# Design review: an antibody Fv against Pantoea FliT

The starting design is an antibody Fv that sits across the helices and C-terminal tail of the flagellar protein FliT from Pantoea.

Target sequence: MTEQDMQLLRDVLIGEATLAILNDNTRVSWPGILNKLNSFLKTESDIHRIDALKLAINDVSDEIKRRDALQRSAMGEFTMNSTDSYDDLTWH

Starting design: VH: EVQLVQSGAEVKKPGASVKVSCKASGYTFTSYNIHWVRQAPGQGLEWIGGIKLSYGITIYRRKFQGRVTMTADTSTSTVYMELSSLRSEDTAVYYCARGFLGYLKYWGQGTLVTVSS VL: DVQVTQSPSSLSASVGDRVTITCRSSQSLVGDYGFDLLSWYLHKPGKAPQLLIYEASRRASGVPDRFSGSGSGTDFTLTISSLQPEDFATYYCMQYRYNPLTFGQGTKVEIK

Predicted structure:
Amino acid sequence: MTEQDMQLLRDVLIGEATLAILNDNTRVSWPGILNKLNSFLKTESDIHRIDALKLAINDVSDEIKRRDALQRSAMGEFTMNSTDSYDDLTWH
Amino acid sequence: EVQLVQSGAEVKKPGASVKVSCKASGYTFTSYNIHWVRQAPGQGLEWIGGIKLSYGITIYRRKFQGRVTMTADTSTSTVYMELSSLRSEDTAVYYCARGFLGYLKYWGQGTLVTVSS
Amino acid sequence: DVQVTQSPSSLSASVGDRVTITCRSSQSLVGDYGFDLLSWYLHKPGKAPQLLIYEASRRASGVPDRFSGSGSGTDFTLTISSLQPEDFATYYCMQYRYNPLTFGQGTKVEIK
């Protein structure tokens, strides 16, 4: 699988999560998309789709954190470096 | 297709600083993290730190905190690592690596930094 | 810091031999999503390290089938089923569950 194919699959999976929310008649939100992607990951068995799901989860999680940081920047400081723990999906 | 190309070898005196560049191509620069790893002569691999480009956050190994700075220029798809107050034990080959998140899939060719009197 | 310790530090082997290298972590490497966050690298002098295995058992693209990873939690193994001339190198495990990221001390595989 090429790097371009992986990036396309990431975008497709974000789209699938969005559609699942719409099919549930639920308002689309970034946290909602993250929750759907997490549930997709729990049942996925294809290694390429697993890798693409991890990338999608990271991108959506970063978007949520970016929006939270912009809100905090309007009221205070940016988020600082983390030294507590590291996980490839929750790095800070 | 994915490439990380580093700047050339450096010779420095103790107390100086060095800034190594890592130019990325073949992928969406801000979607991945860049890590820096070094290997001193006769030693194993040592992680220095990394930069999460999507969010602009850096994490440094504690022993380098205060001496290392990692920055990026998104317009040139280039990451920089600057190490200050150089000592002879900083003599090493310095690698940049792109993670698929945390594990290091693509590596630069390495940059030898020699610190000698 | 989470320590990862490799065994052996070096070994001599012939082409065609089965080689096993172990990596033991001081803490469980199971991440928040249930994956073992342990990777294996091959490193030759004058060249960049090469990723072989990620998530303990997943082969990176382009890595030959003779390389396999196994184990979970704290105990991990890299196996080379039939050693080839290009496989004489130093091998490193790396944990990426905890900050800082840490490598094993390396295992040098030499020609017998």
């Amino acid at each position: 699988m090429t790097e371009q194919d992986m990036q396309l699959l990431r975008d497709v999976l974000i789209g699938e999560a969005t559609l699942a929310i719409l099919n549930d008649n639920t308002r689309v939100s970034w946290p909602g998309i993250l929750n759907k992607l997490n549930s997709f990951l729990k049942t996925e068995s294809d290694i390429h789709r697993i890798d693409a799901l991890k990338l999608a989860i990271n991108d959506v999680s970063d978007e949520i954190k970016r929006r939270d940081a912009l809100q905090r920047s309007a009221m205070g400081e940016f988020t600082m470096n983390s030294t507590d723990s590291y996980d490839d999906l929750t790095w800070h | 297709e994915v490439q990380l190309v580093q700047s050339g070898a450096e010779v420095k005196k103790p107390g100086a600083s060095v800034k190594v560049s890592c130019k990325a191509s073949g992928y969406t620069f801000t979607s991945y993290n860049i890590h820096w790893v070094r290997q001193a002569p006769g030693q194993g691999l040592e992680w220095i730190g990394g930069i999460k480009l999507s969010y602009g956050i850096t994490i440094y190994r504690r022993k380098f905190q205060g001496r290392v700075t990692m920055t990026a220029d998104t317009s040139t798809s280039t990451v920089y690592m600057e190490l200050s107050s150089l000592r002879s034990e900083d003599t090493a080959v310095y690698y940049c690596a792109r993670g698929f998140l945390g594990y290091l899939k693509y590596w630069g060719q390495g940059t030898l930094v020699t610190v000698s009197s | 810091d989470v320590q990862v310790t490799q065994s052996p530090s070096s070994l001599s082997a012939s082409v065609g031999d089965r080689v096993t290298i172990t990596c033991r972590s001081s803490q469980s490497l199971v991440g928040d999503y249930g994956f073992d966050l342990l990777s294996w690298y091959l490193h030759k002098p004058g060249k960049a390290p090469q990723l072989l295995i990620y998530e303990a058992s997943r082969r990176a693209s382009g890595v030959p089938d003779r390389f396999s990873g196994s184990g979970s939690g704290t105990d991990f193994t890299l196996t080379i089923s039939s050693l080839q001339p290009e496989d004489f190198a130093t091998y490193y495990c790396m944990q990426y569950r905890y900050n800082p990221l840490t490598f094993g001390q390396g295992t040098k595989v030499e020609i017998k």

Binder residues carry a VH or VL prefix and target residues have none. Numbering runs sequentially along each chain, not by an antibody scheme.

VH R98 and VH K52 form salt bridges with E3 and D62, while VH F100 and VH L101 cover the helical stretch of D51, K54 and L55. VL Y33 lies against N38 and L41, and both chains meet the tail between Y86 and H92. All structures and binding outcomes here are computed, not measured.

## 1. VL R97A

VL R97, in CDR-L3, only grazes S85, Y86 and D87. Once VL R97A is introduced, the predicted interaction weakens sharply. The variant cannot be placed reliably on the target. Such light contacts do not explain the loss, though arginine may support the loop or complement the acidic tail. The starting design remains the template.

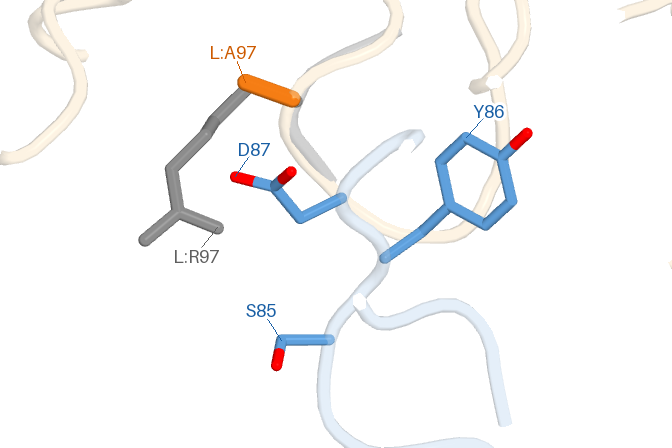
VL R97A laid onto the starting pose, with the old side chain gray, the new one orange and target S85, Y86 and D87 blue. These views use one predicted model apiece and draw its polar contacts as dashes; some don't hold up in repeat predictions, and the text doesn't count them.

## 2. VH Y32R and VL L101Y

VH Y32 hydrogen-bonds to E3 and rests against L55, and VL L101 touches Y86. With VH Y32R and VL L101Y installed, the Fv is predicted to be a superior binder, and it becomes the template.

The pose shifts. VH R32 keeps the L55 contact, hydrogen-bonds to Q7 and forms a salt bridge with D59, despite the nearby R10. VL Y101 still meets Y86. The salt bridge is a plausible benefit, but this variant cannot separate the mutations.

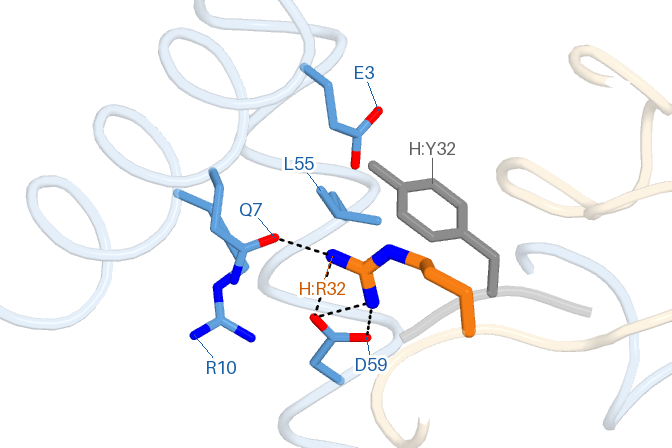
VH Y32R with target E3, Q7, R10, L55 and D59.

## 3. VL Y101I

VL Y101, in CDR-L3, leans on Y86. The way I see it, VL Y101I is a non-event for predicted binding. Isoleucine makes no lasting contact, while VL Y33 gains I57 and VL R58 pairs with D51. Either the ring matters little here or these gains offset its loss. The template keeps tyrosine.

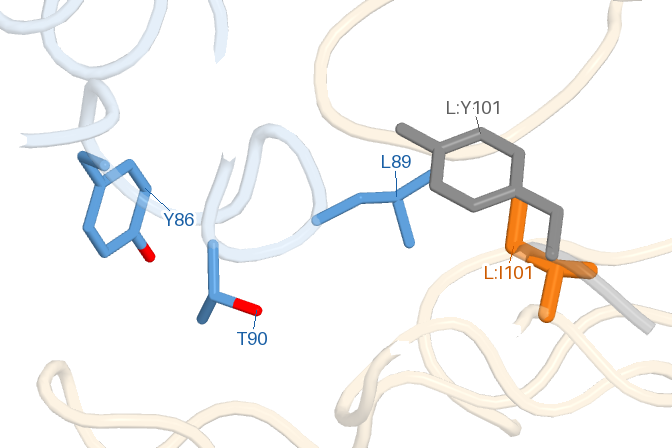
VL Y101I with target Y86, L89 and T90.

## 4. VH Y55R

VH Y55, in CDR-H2, lies against K65 and R66 and hydrogen-bonds to the K65 backbone. Once VH Y55R is introduced, the modelled interaction strengthens, and the mutation joins the template.

Arginine runs alongside D62 and K65. A long, positive side chain may suit the acidic D62 well enough to outweigh repulsion from K65.

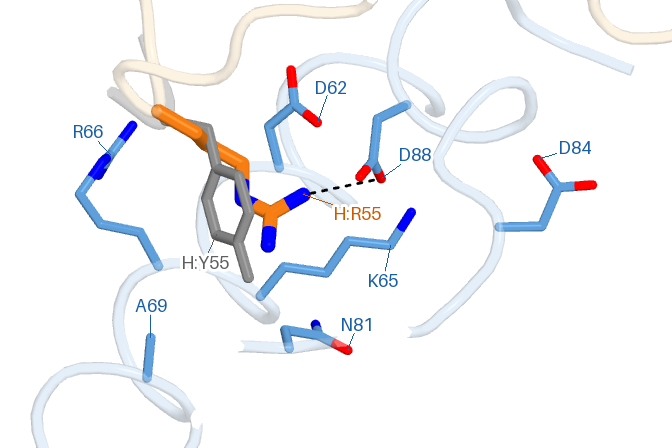
VH Y55R with target residues including D62, K65 and R66.

## 5. VH L101I and VL Y33A

In this template, VH L101 touches K54, L55, N58 and W91, and its backbone bonds to T90. VL Y33 hydrogen-bonds to N38 and contacts L41, I57 and W91. With VH L101I and VL Y33A installed, the Fv is expected to be an inferior binder.

The pose moves, isoleucine retains only K54 and N58, and alanine has no stable partner. Lost hydrophobic packing at either site could be responsible.

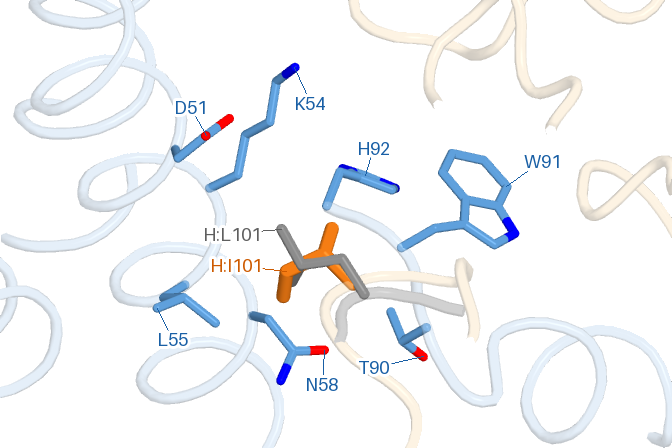
VH L101I with target residues including K54, L55, N58 and W91.

## 6. VH R32K

VH R32, in CDR-H1, pairs with D59 and rests on L55, close to R10. As I read the prediction, VH R32K is a loss for binding. Lysine merely brushes E3, Q7 and L55, and the salt bridge is gone. Charge alone seems insufficient without arginine's reach and broad guanidinium group.

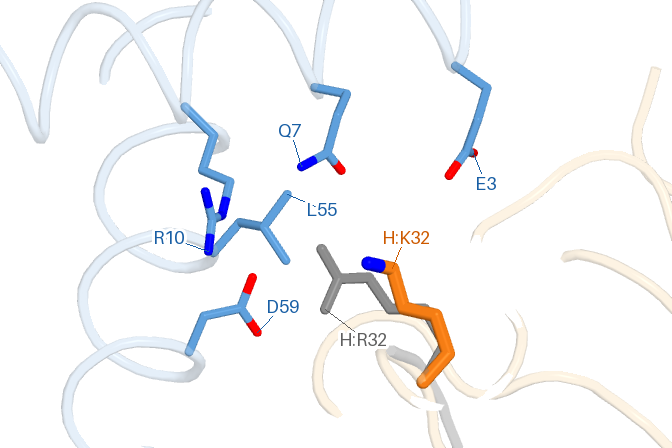
VH R32K with target E3, Q7, R10, L55 and D59.

## 7. VL Y33L and VL Y101L

VL Y33 spans N38, L41, I57 and W91, and VL Y101 now hydrogen-bonds to the backbone of L89 and T90. Once VL Y33L and VL Y101L are introduced, the computed interaction weakens.

VL L33 only skims N38 and I57, while VL L101 keeps contact with T90. Leucine cannot supply either tyrosine's hydrogen bonds, a likely cost that cannot be divided between the sites.

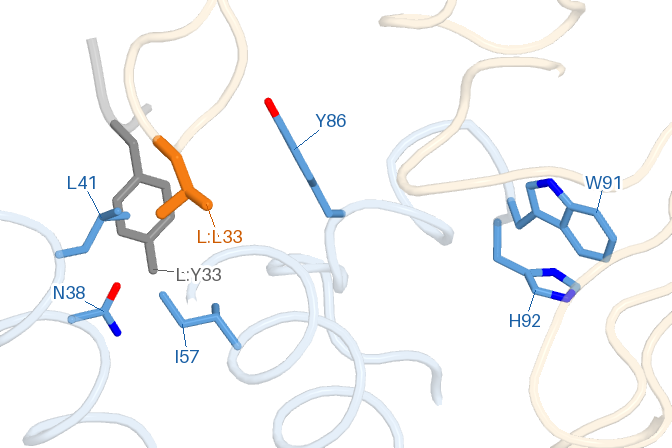
VL Y33L with target residues including N38, L41, I57 and W91.

## 8. VH I57E

VH I57, in CDR-H2, has no consistent target contact. With VH I57E installed, the Fv is predicted to bind less well. Glutamate grazes W91 and H92, the pose shifts, and VH Y106 loses its hydrogen bond to E3. Added negative charge may be unwelcome near the acidic tail.

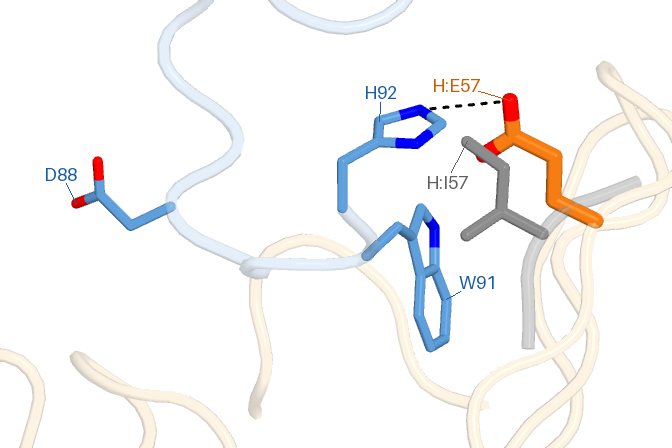
VH I57E with target D88, W91 and H92.

## 9. VL R97N

VL R97 now lies against H92 and hydrogen-bonds to it. To my eye, VL R97N is a large loss for predicted binding. Only a backbone hydrogen bond to H92 is left. Since alanine also fares badly, arginine's length or charge probably matters beyond its visible contacts.

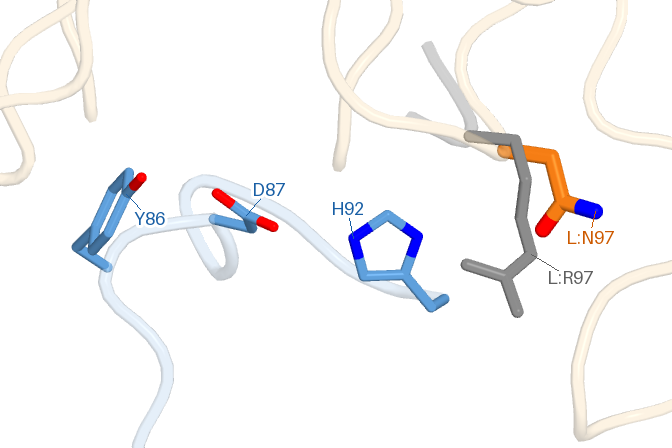
VL R97N with target Y86, D87 and H92.

## 10. VH R32Y

This mutation restores the starting tyrosine where VH R32 meets D59 and L55. Once VH R32Y is introduced, the predicted interaction weakens greatly.

Tyrosine regains the E3 hydrogen bond and keeps L55, but the D59 bridge disappears and VH L101 loses its own L55 contact. The reversion isolates VH R32 as an important contributor, probably through that bridge.

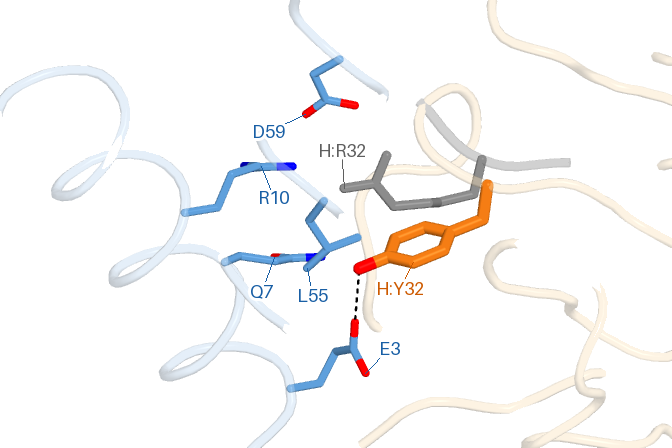
VH R32Y with target E3, Q7, R10, L55 and D59.

## 11. VH H35A

VH H35, in CDR-H1, touches L89. With VH H35A installed, the Fv is expected to be an equivalent binder. Alanine gives up the contact, which seems dispensable, perhaps because other VH residues also surround L89. The template keeps histidine.

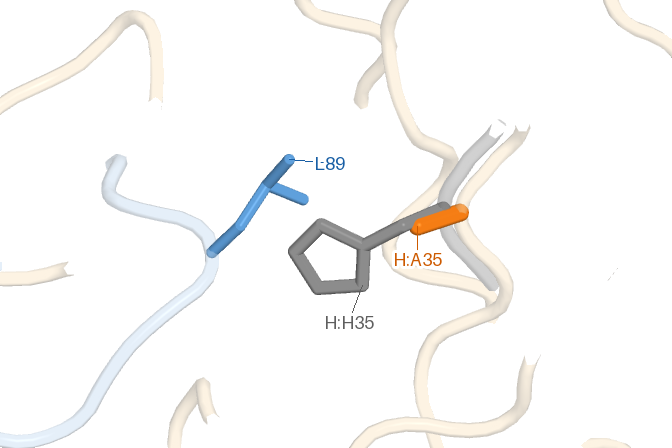
VH H35A with target L89.

## 12. VL Y33S

VL Y33, in CDR-L1, bonds to N38 and covers L41, I57 and W91. The way I see it, VL Y33S is a major loss for modelled binding.

In a shifted pose, serine hydrogen-bonds to Y86 instead, and VH N33 and VH H35 meet D88. A small hydroxyl side chain apparently cannot replace a ring that spans the hydrophobic patch.

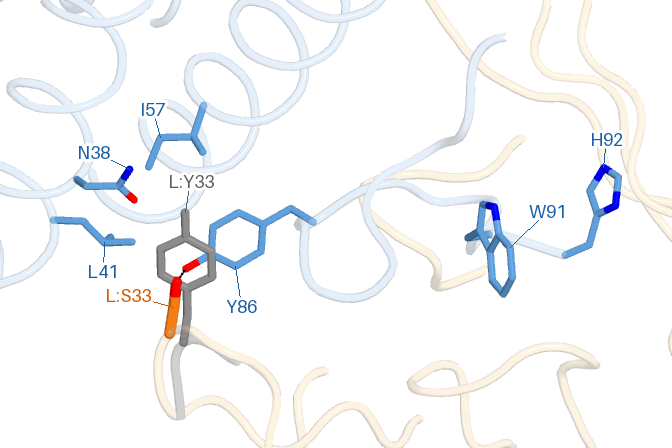
VL Y33S with target residues including N38, L41, I57, Y86 and W91.

## 13. VL L37Q and VL Y54W

VL L37 touches H92, and the framework residue VL Y54 hydrogen-bonds to D51. Once VL L37Q and VL Y54W are introduced, the computed interaction weakens sharply.

Glutamine holds no contact, and tryptophan stays against D51 without the hydrogen bond. VH L101 also loses N58. The missing hydroxyl, the lost packing against the tail, or both could account for the drop.

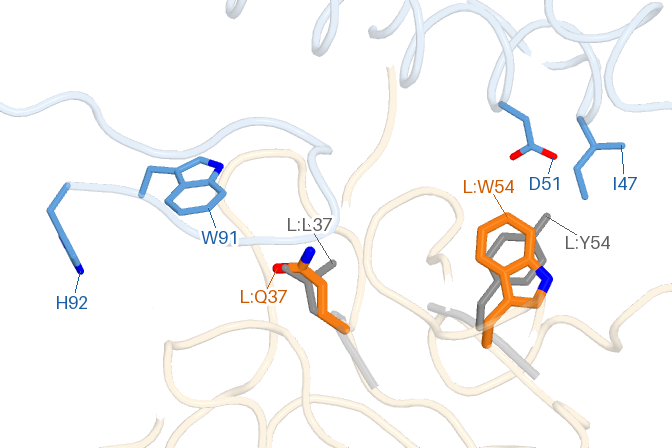
VL Y54W and VL L37Q with target I47, D51, W91 and H92.

## 14. VL G31T and VL R58M

VL G31 brushes H92, while VL R58 rests on I47 near the similarly charged K54. With VL G31T and VL R58M installed, the Fv is predicted to be a poorer binder.

Threonine has no stable contact, methionine keeps I47, and VL E55 gains packing against K54. These contacts do not explain the loss. Replacing glycine might strain CDR-L1, but neither mutation is tested alone.

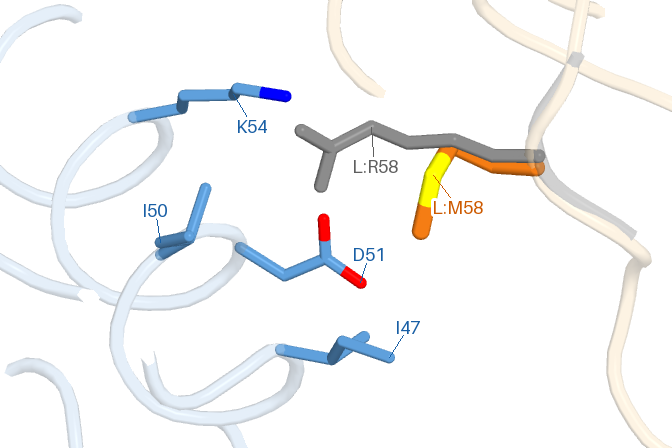
VL R58M with target I47, I50, D51 and K54.

## 15. VH R55S

VH R55 lies along D62 and K65. In my reading, VH R55S is a loss for predicted binding. Serine makes no lasting contact, and the hydrogen bonds from VH S54 to D62 and VH Y106 to E3 disappear. With tyrosine also behind arginine, this site seems to favor length combined with positive charge.

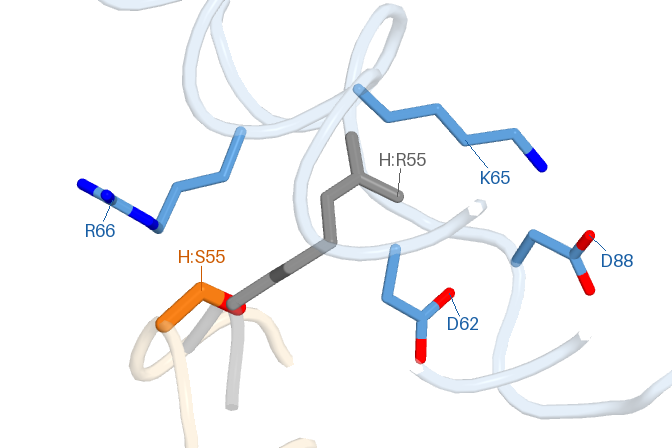
VH R55S with target D62, K65, R66 and D88.

## 16. VH Y106N and VL Y33M

VH Y106 hydrogen-bonds to E3, and VL Y33 engages N38, L41, I57 and W91. Once VH Y106N and VL Y33M are introduced, the modelled interaction weakens.

Asparagine loses E3, and methionine keeps only I57 and W91. A new salt bridge from VH K105 to E3 apparently does not make up for the combined losses.

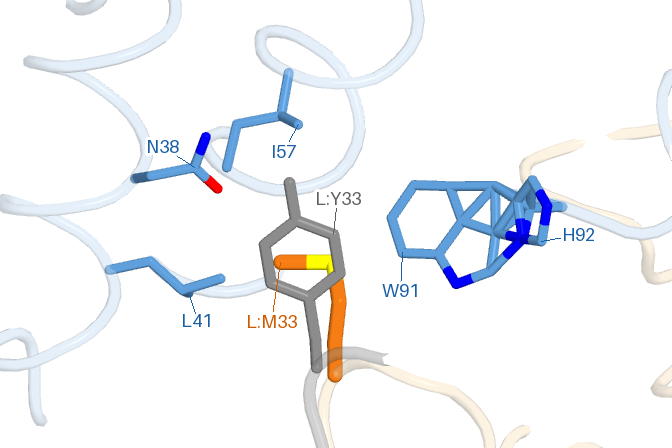
VL Y33M with target N38, L41, I57, W91 and H92.

## 17. VL R58N

VL R58, in CDR-L2, contacts I47 and sits close to K54. With VL R58N installed, the Fv is expected to be a superior binder, and it becomes the template.

Asparagine only grazes I47. Relief of repulsion from K54 is a plausible reason. Methionine also removes the charge, but the accompanying VL G31T may mask any benefit in that variant.

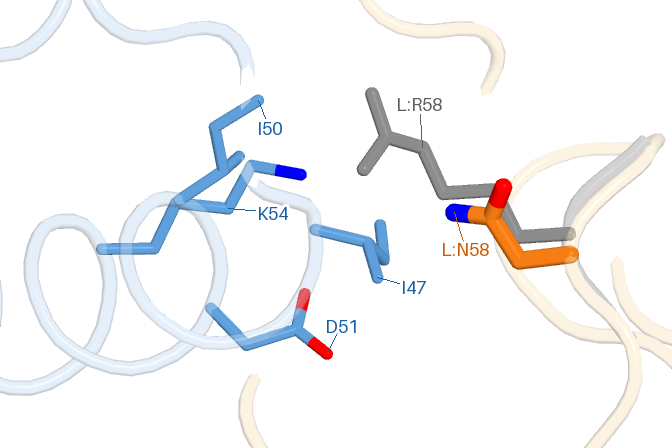
VL R58N with target I47, I50, D51 and K54.

## 18. VH I57E and VL Y101L

VH I57 has no regular partner, while VL Y101 bonds to the L89 backbone and touches T90. The way I see it, VH I57E with VL Y101L is a loss for predicted binding.

The pose shifts, glutamate meets W91, and leucine just reaches D88. VH R55 gains a salt bridge with D62, but hydrogen bonds from VH N33 to L89 and VL D32 to H92 are lost. Rearrangement of the tail contacts is a likely cause, and either mutation may contribute.

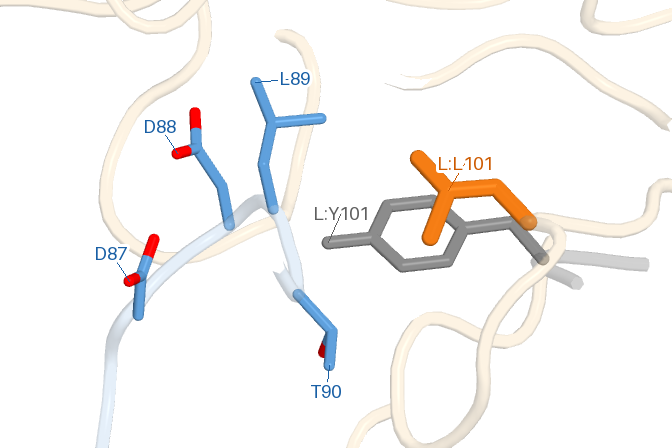
VL Y101L with target D87, D88, L89 and T90.

## What FliT asks of a binder

The best design is variant 17, which carries VH Y32R, VH Y55R, VL R58N and VL L101Y. It is predicted to bind far better than the starting design, with moderate confidence in the modelled interface.

Final design: VH: EVQLVQSGAEVKKPGASVKVSCKASGYTFTSRNIHWVRQAPGQGLEWIGGIKLSRGITIYRRKFQGRVTMTADTSTSTVYMELSSLRSEDTAVYYCARGFLGYLKYWGQGTLVTVSS VL: DVQVTQSPSSLSASVGDRVTITCRSSQSLVGDYGFDLLSWYLHKPGKAPQLLIYEASNRASGVPDRFSGSGSGTDFTLTISSLQPEDFATYYCMQYRYNPYTFGQGTKVEIK

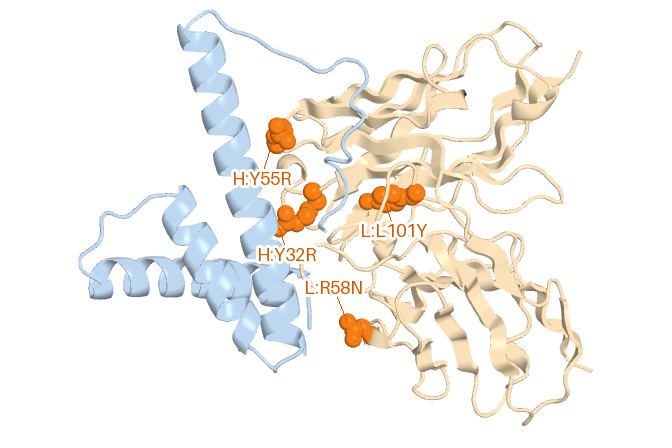
The final complex, with FliT pale blue, the Fv pale orange and side chains that differ from the start as orange spheres.

Along the acidic helical surface, the predictions favor long, positive side chains: arginine at VH 32 for D59 and at VH 55 beside D62. The salt bridges from VH K52 to D62 and VH R98 to E3 persist, though neither is tested. Near K54, which pairs with VL E55, neutral asparagine is preferred to arginine at VL 58.

They also favor tyrosine at VL 33, which bonds to N38 while covering L41, I57 and W91, and arginine at VL 97 beside the tail. VH L101, VH Y106, VL G31, VL L37 and VL Y54 look worth keeping, although that evidence comes only from paired mutations. VH 35 tolerates alanine, and VL 101 tolerates isoleucine on an earlier template.

The predictions argue against shortening the arginines at VH 32, VH 55 and VL 97, removing the ring at VL 33, or placing glutamate at VH 57. Contacts with the tail change from model to model, so the helical contacts are the firmer basis for design.